Our target is peptide deformylase from Candidatus Bipolaricaulota: MIKTYPDPILRRPTKRADPGSPETQGAIVALREAFDPETALGLAANQIGHPVRVAIVRLGEETKVLLNPEVVERSEELEVESEGCLSLPGVEAEVPRPKRVVVRAQDEEGKELRLEAEGLEARLLLHEIDHLDGILYIDHLSAAERREVLRKYREVRRSSAPASSSPGQGRSRSPL

Our starting design is a 72-residue minibinder: GLNEFYNQAMMVLRYLRWRLRKARARIARAGGEERARLEAEARRLRERQERLAERRFRHHPEYYDLMIALIQ

Computed backbone of the complex, before any changes:
Amino acid sequence: MIKTYPDPILRRPTKRADPGSPETQGAIVALREAFDPETALGLAANQIGHPVRVAIVRLGEETKVLLNPEVVERSEELEVESEGCLSLPGVEAEVPRPKRVVVRAQDEEGKELRLEAEGLEARLLLHEIDHLDGILYIDHLSAAERREVLRKYREVRRSSAPASSSPGQGRSRSPL
Amino acid sequence: GLNEFYNQAMMVLRYLRWRLRKARARIARAGGEERARLEAEARRLRERQERLAERRFRHHPEYYDLMIALIQ
């Protein structure tokens, strides 16, 4: 189950992934089960309750599992493009990010990877690495932009709530 | 709700359009085996884009203009 803002696991920096550990293998299995390439370009393990440094991304036609991804180069040139994430469903914002990056990581077997990416693929890698660092895309916004995105998010959550939990009703506390 | 459905598919469709535009630009400058490989990639990207757009917007005709923009 994908964790949504403001779940505290989204703010917890992830633990380094050991490719041979049960924790890492459990996270990889969970990512592959949760990741739907029709609705997402990437997913970080902490978004599904695994505080381990693993992400899954769709780059072109290839789905890659990345262990311990690290940005080792980034361009000074920035682009502004729209971002959203599965942990803030129903909202998006314009986010400035480097146009190009180089990322080092390991694959599922622990083999070194070097990924050079630009444009929306650079943005995707930075977005997922941010998740693994406990950073959400709203952290890159001005205070005013962040407030507006979160105002919209709260409205989306309210509209999606079950009828029995409607705000302002005279009913007692949540049955939980 | 509907905004969550829209947002989830939109990032993927925008990405596929971006990849397709890049592949087409490279095709214009390529020949031989590189061109053939890029043309095959472009066909697969277009097919994925069309399937996703149809699957996600078939039941939401209110987004027709957006669908047209995203698959061009």
């Amino acid at each position: 189950m994908i964790k949504t803002y403001p779940d505290p696991i989204l703010r917890r920096p992830t633990k380094r992934a050991d490719p041979g550990s049960p924790e890492t293998q459990g996270a990889i299995v969970a990512l592959r089960e949760a990741f739907d390439p029709e609705t997402a370009l990437g997913l970080a393990a902490n978004q599904i309750g695994h505080p381990v440094r693993v992400a899954i991304v769709r780059l072109g036609e290839e789905t890659k599992v990345l262990l311990n991804p690290e940005v080792v180069e980034r361009s000074e040139e920035l682009e502004v493009e729209s971002e959203g994430c599965l942990s803030l469903p129903g909202v998006e914002a314009e986010v400035p990010r480097p146009k190009r990056v180089v990322v080092r990581a390991q694959d599922e077997e622990g083999k070194e990877l070097r990924l050079e990416a630009e444009g929306l693929e650079a943005r995707l890698l930075l977005h997922e690495i941010d998740h693994l660092d406990g950073i959400l895309y709203i952290d890159h916004l001005s205070a005013a932009e962040r407030r507006e995105v979160l105002r919209k998010y709260r409205e989306v959550r309210r509209s999606s709530a079950p009828a029995s939990s409607s705000p302002g009703q005279g009913r007692s506390r949540s049955p939980l | 709700g509907l905004n969550e459905f829209y947002n989830q598919a939109m990032m993927v469709l925008r990405y596929l359009r971006w990849r397709l535009r890049k592949a087409r630009a490279r095709i214009a400058r390529a020949g031989g085996e590189e061109r053939a490989r890029l043309e095959a990639e472009a066909r697969r990207l277009r097919e994925r884009q069309e399937r996703l757009a149809e699957r996600r917007f078939r039941h939401h005709p209110e987004y027709y203009d957006l669908m047209i923009a995203l698959i061009q």

The site is largely acidic, with target E38, E61, E92, E118 and E121 lying around nonpolar L41 and L120 and basic R58. The binder meets it mainly with its first two helices. Every structure and binding change here is computed, not measured.

We begin with R14→E + L52→Q + R56→F. Binder R14, in the first helix, forms a salt bridge with target E92; on the second helix, L52 rests against target E38 and R56 pairs with it. In this variant, predicted recognition of the target is far poorer than in the starting design. No reliable complex emerges. Removing positive charges and facing E92 with another acid probably both hurt.

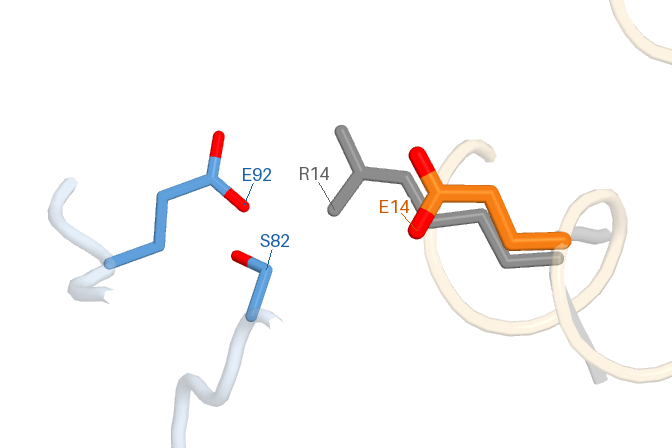
R14→E overlaid on the earlier pose, with the old side chain gray, the new one orange, and target S82 and E92 blue. Only one of the repeated predictions is pictured each time, with dashes for its possible hydrogen bonds; only those that persist from model to model count as bonds in the text.

Back on the starting sequence, we try R14→Q + K22→Y. Binder R14 pairs with target E92, and K22, further along the helix, with target E118. In the presence of these replacements, modelled binding appears greatly diminished. The binder has no dependable placement, perhaps because neutral side chains can offer hydrogen bonds but no salt bridges.

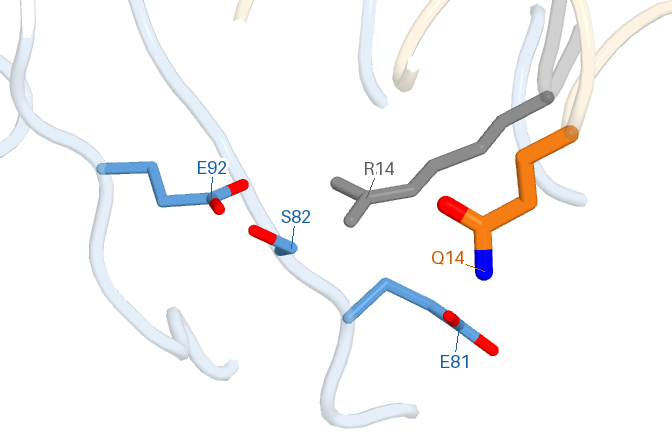
R14→Q overlaid on the earlier pose, near target E81, S82 and E92.

Next comes R19→Y + K22→G, at first-helix residues that form salt bridges with target E121 and E118, respectively. The model marks this variant as strongly affinity-lowering. The binding arrangement becomes uncertain. Both charges are gone, and glycine may also loosen the helix.

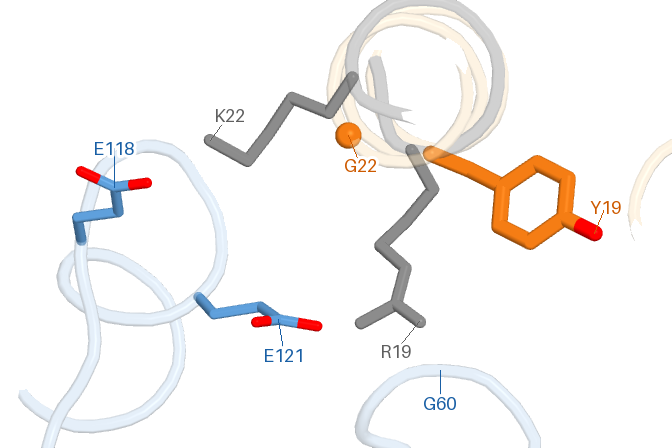
R19→Y + K22→G overlaid on the earlier pose, beside target G60, E118 and E121.

Consider R14→E + R44→Q + R55→L. These binder arginines pair with target E92, E61 and E38, in that order, and R44 also leans on its partner. Once these replacements are in the sequence, affinity is expected to be much lower. There is no trustworthy pose to inspect, but stripping positive charge from both helices plausibly weakens attraction to this acidic surface.

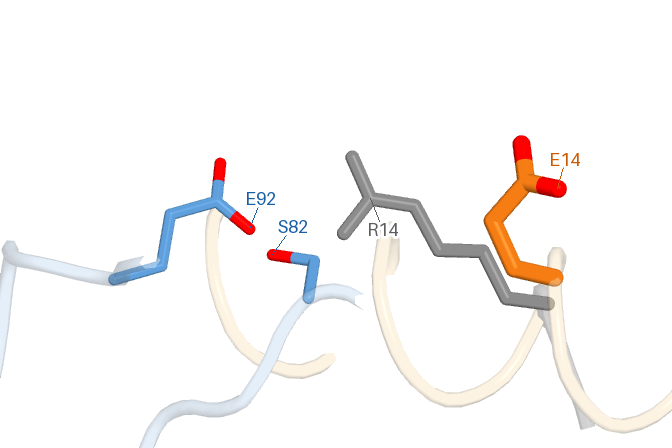
R14→E overlaid on the earlier pose, next to target S82 and E92.

Now take R14→H + W18→Q. Binder R14 reaches target E92, while W18, one turn on, lies across target E118, G119, L120 and E121. Predicted recognition is much poorer than in the working design, still our starting sequence. The model cannot settle on a complex. Histidine is mostly uncharged and glutamine lacks tryptophan's broad face, so either could be responsible.

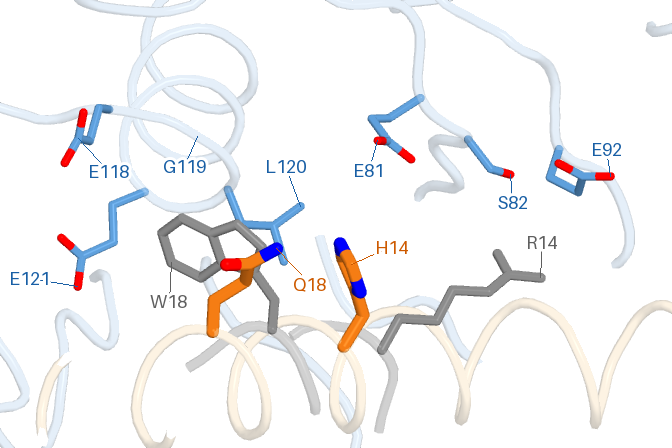
W18→Q + R14→H, with target E92 and the stretch from E118 to E121.

We turn to Q8→L + R14→W + R56→A. Binder Q8, at the start of the first helix, touches target T39 and L86; R14 and R56 pair with target E92 and E38. With these replacements, computed binding appears sharply diminished. No convincing pose results. Extra nonpolar surface apparently cannot make up for the lost charges, though leucine's own effect is hidden.

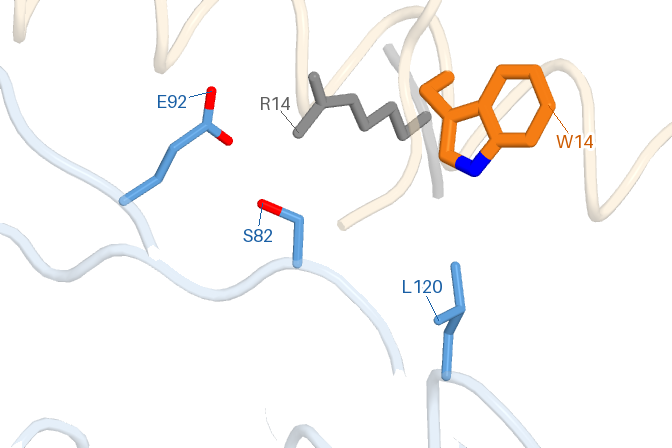
R14→W overlaid on the earlier pose, among target S82, E92 and L120.

In R14→Y + K22→R, the original binder residues are the partners of target E92 and E118. This variant is predicted to be strongly affinity-lowering. The binder shifts, and its Y14 lies against target R173. R22 keeps the salt bridge to E118 and packs there too, but binder M11 leaves target E83 and E92, and R44 no longer packs against E61. Since position 22 keeps its partner, losing R14 is the likelier cause.

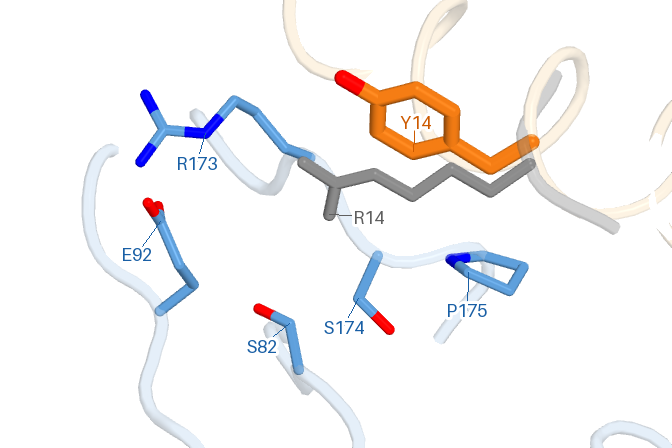
R14→Y, shown with target S82, E92 and R173.

Our next design is E4→N + Q8→T. Binder E4, in the opening loop, touches target P89 and V156, and Q8 touches T39 and L86. Once these are in the sequence, affinity is expected to be essentially unchanged. N4 retains only P89, while T8 keeps both neighbours and adds a hydrogen bond to the T39 backbone. The small loss and gain may cancel, and we keep the starting sequence.

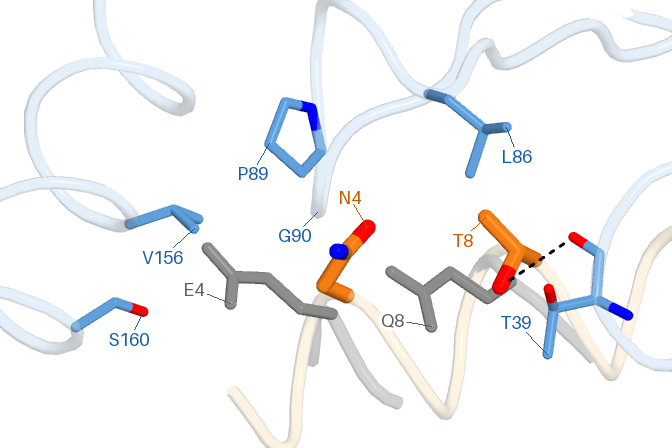
Q8→T + E4→N, with target T39, L86, P89 and V156.

Now for A9→E + Y15→S, both in the first helix. Binder A9 only grazes target E38. Y15 packs against target L41, G60 and E121, and hydrogen-bonds to E121 and the G60 backbone. In this variant, predicted recognition is far poorer than in the working design. Its placement is unresolved. Serine is probably too short to fill the tyrosine's space, and the new glutamate may repel E38.

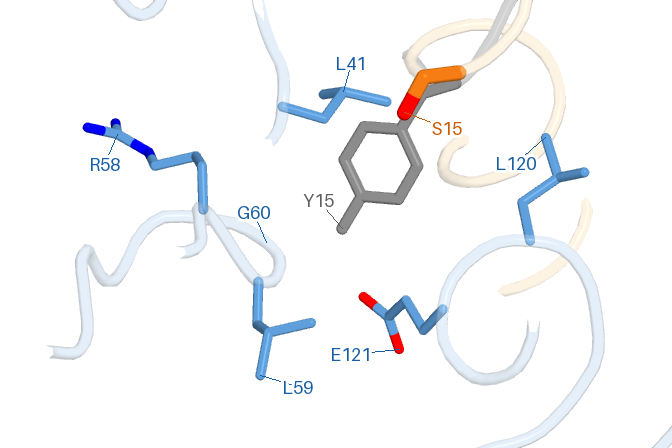
Y15→S overlaid on the earlier pose, near target L41, G60 and E121.

Take Q8→P + K22→R, where binder Q8 touches target T39 and L86, and K22 pairs with E118. In their presence, modelled binding appears enhanced, and this becomes the working design. The pose shifts: P8 touches just T39, and R22 adds packing to its E118 salt bridge. Binder Y6 gains target G90, while E4 leaves P89 and M11 leaves E92. Proline often suits a helix's first turn and may steady this one, but the replacements share the credit.

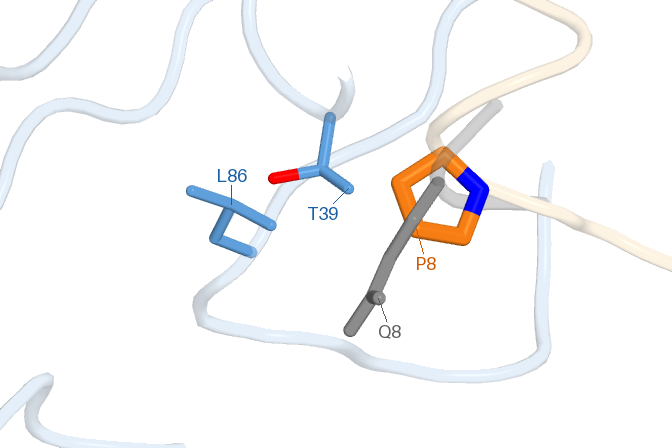
Q8→P, beside target T39 and L86.

From there we try R22→K + R48→E + Q49→H. Binder R22 packs and pairs with target E118. On the second helix, R48 hydrogen-bonds to the target P37 backbone but sits near the like-charged R58, and Q49 has no lasting contact. The variant is predicted to be affinity-enhancing, and we carry all three replacements forward.

E48 now forms a salt bridge with target R58, K22 still pairs with E118, and H49 stays free of the target. Binder R14 gains a hydrogen bond to the S82 backbone and Y15 packs on R58, although R19 loses E121 and comes close to R58. Turning repulsion into attraction at position 48 is the likeliest explanation, though it is not tested alone.

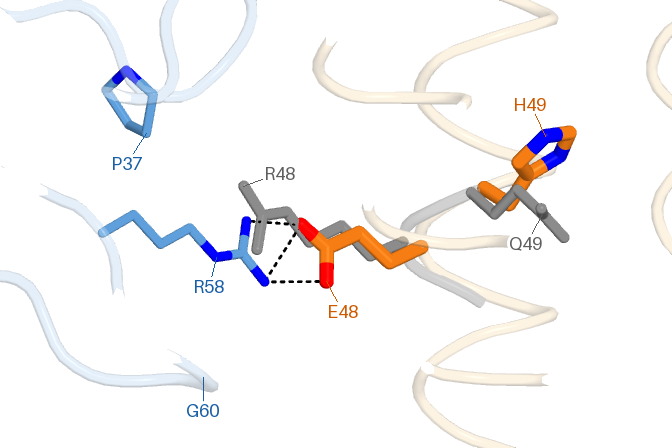
R48→E + Q49→H, with target P37, R58 and G60.

Next is A9→R + R56→K. In the working design, binder A9 brushes target E38 and T39, and R56 now only skims T39. Once these are in the sequence, affinity is expected to be much lower. No reliable complex forms, which such faint contacts hardly explain. Given the earlier glutamate variant, position 9 may lack room for a long side chain of either charge.

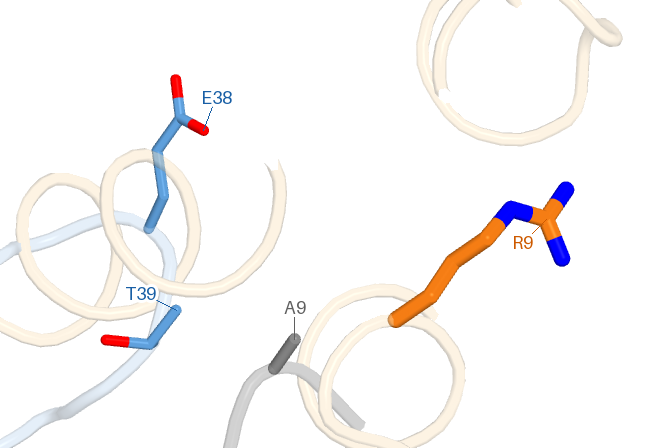
A9→R overlaid on the earlier pose, beside target E38 and T39.

Consider M11→H + R55→K. Binder M11, in the first helix, rests on target E83, and R55, in the second, pairs with E38. Predicted recognition is improved over the working design, so we adopt both. H11 touches S82 as well as E83, and K55 packs against E38 while keeping the salt bridge. A polar ring may suit this polar strand, and lysine may fit more snugly; we cannot separate their contributions.

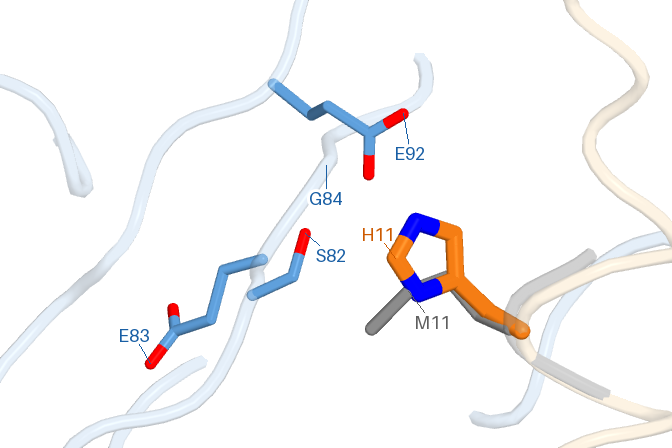
M11→H, with target S82, E83, G84 and E92.

We move to F5→H + N7→G + D65→E, in the binder's opening loop and third helix. None of the old residues touches the target consistently. In the presence of these replacements, computed binding appears about the same. The new residues make no lasting contact either, which probably explains the tolerance. Binder P8 gains target L86 while Y6 loses G90, and the working design stays as it is.

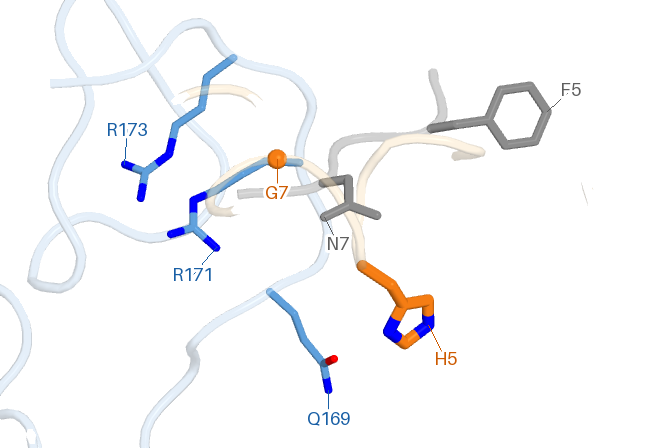
F5→H + N7→G, with the old binder overlaid on the new pose and target Q169, R171 and R173 drawn.

Now take Y15→R + R56→M. Binder Y15 packs against target L41, R58 and E121, hydrogen-bonding to E121 and the G60 backbone; R56 merely brushes E38 and T39. The model marks this variant as strongly affinity-lowering. It finds no dependable pose. Like serine, arginine lacks the aromatic ring that seems to fit here, and it would bring positive charge near target R58.

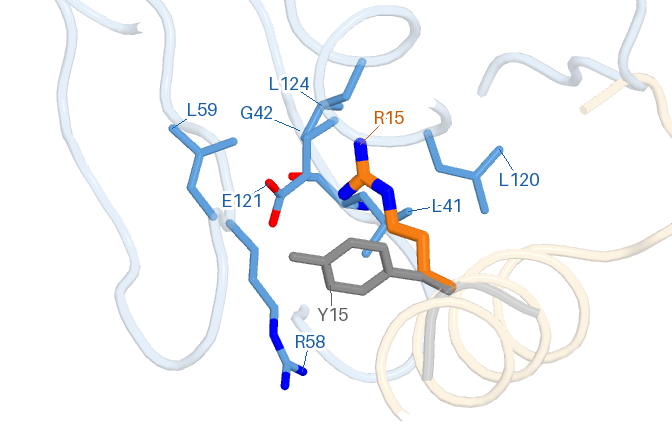
Y15→R overlaid on the earlier pose, among target L41, R58, L120 and E121.

In A9→R + R14→K + L45→I, binder A9 grazes target E38 and T39, and second-helix L45 has no regular partner. R14 by now pairs with target E81, hydrogen-bonds to the S82 backbone and packs on L120. With these in the sequence, affinity is expected to be far lower. The complex is unresolved. Lysine keeps the charge without arginine's reach and spread of hydrogen-bond donors, but A9→R, seen in an earlier large drop, could be enough.

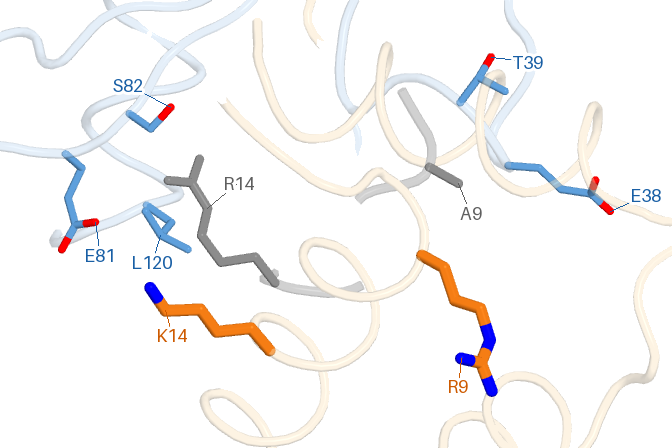
R14→K + A9→R overlaid on the earlier pose, with target E38, T39, E81, S82 and L120.

We also try Y6→F + P8→K + H11→S. Binder Y6, in the opening loop, touches target G90, P8 touches T39, and H11 lies on S82 and E83. Predicted recognition is much poorer than in the working design. No pose is convincing. Serine may give up the ring's packing and lysine the proline's rigidity, but no single replacement can be blamed.

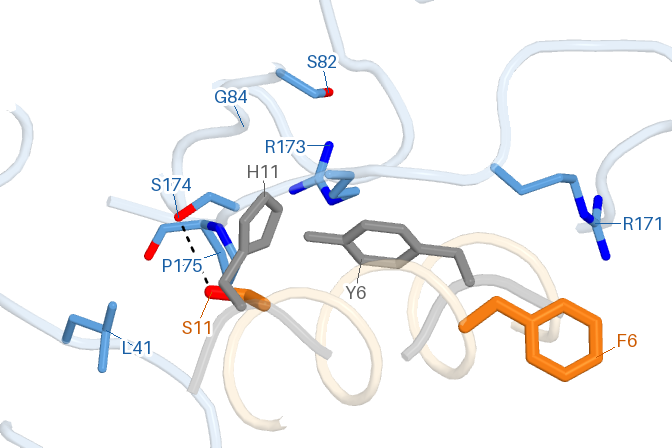
H11→S + Y6→F, with target L41, S82, G84 and R173.

The best design overall is therefore the one completed by M11→H + R55→K: GLNEFYNPAMHVLRYLRWRLRKARARIARAGGEERARLEAEARRLREEHERLAEKRFRHHPEYYDLMIALIQ

It differs from the start by Q8→P + M11→H + R48→E + Q49→H + R55→K, with position 22 back at lysine. Its predicted binding is far better, and its interface is modelled with confidence.

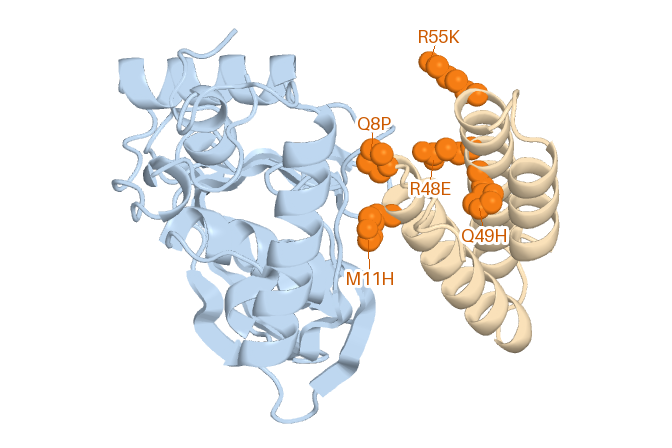
The whole final complex, with the target pale blue, the binder pale orange, and side chains that differ from the start as orange spheres.

So what does this target want? The predictions favor a first helix that lays V12 on target T39, A40 and L41, sets Y15 against L41, R58 and E121 with its hydrogen bonds intact, and spreads W18 over E118 to E121. They favor arginine at binder position 14, beside target E81 and S82: every design replacing it is predicted to bind far worse, although each carries other changes. Proline at 8 and histidine at 11 suit the near end of this helix.

Around that core, the predictions favor matching charge locally: lysine or arginine at binder 22 for target E118, R44 for E61, K55 for E38, and glutamate at 48 for the basic R58. Binder positions 5, 7 and 65 seem tolerant. The changes to avoid, on these predictions, are long side chains at 9, loss of the aromatic rings at 15 and 18, and removal of the positive charges that face the target's glutamates.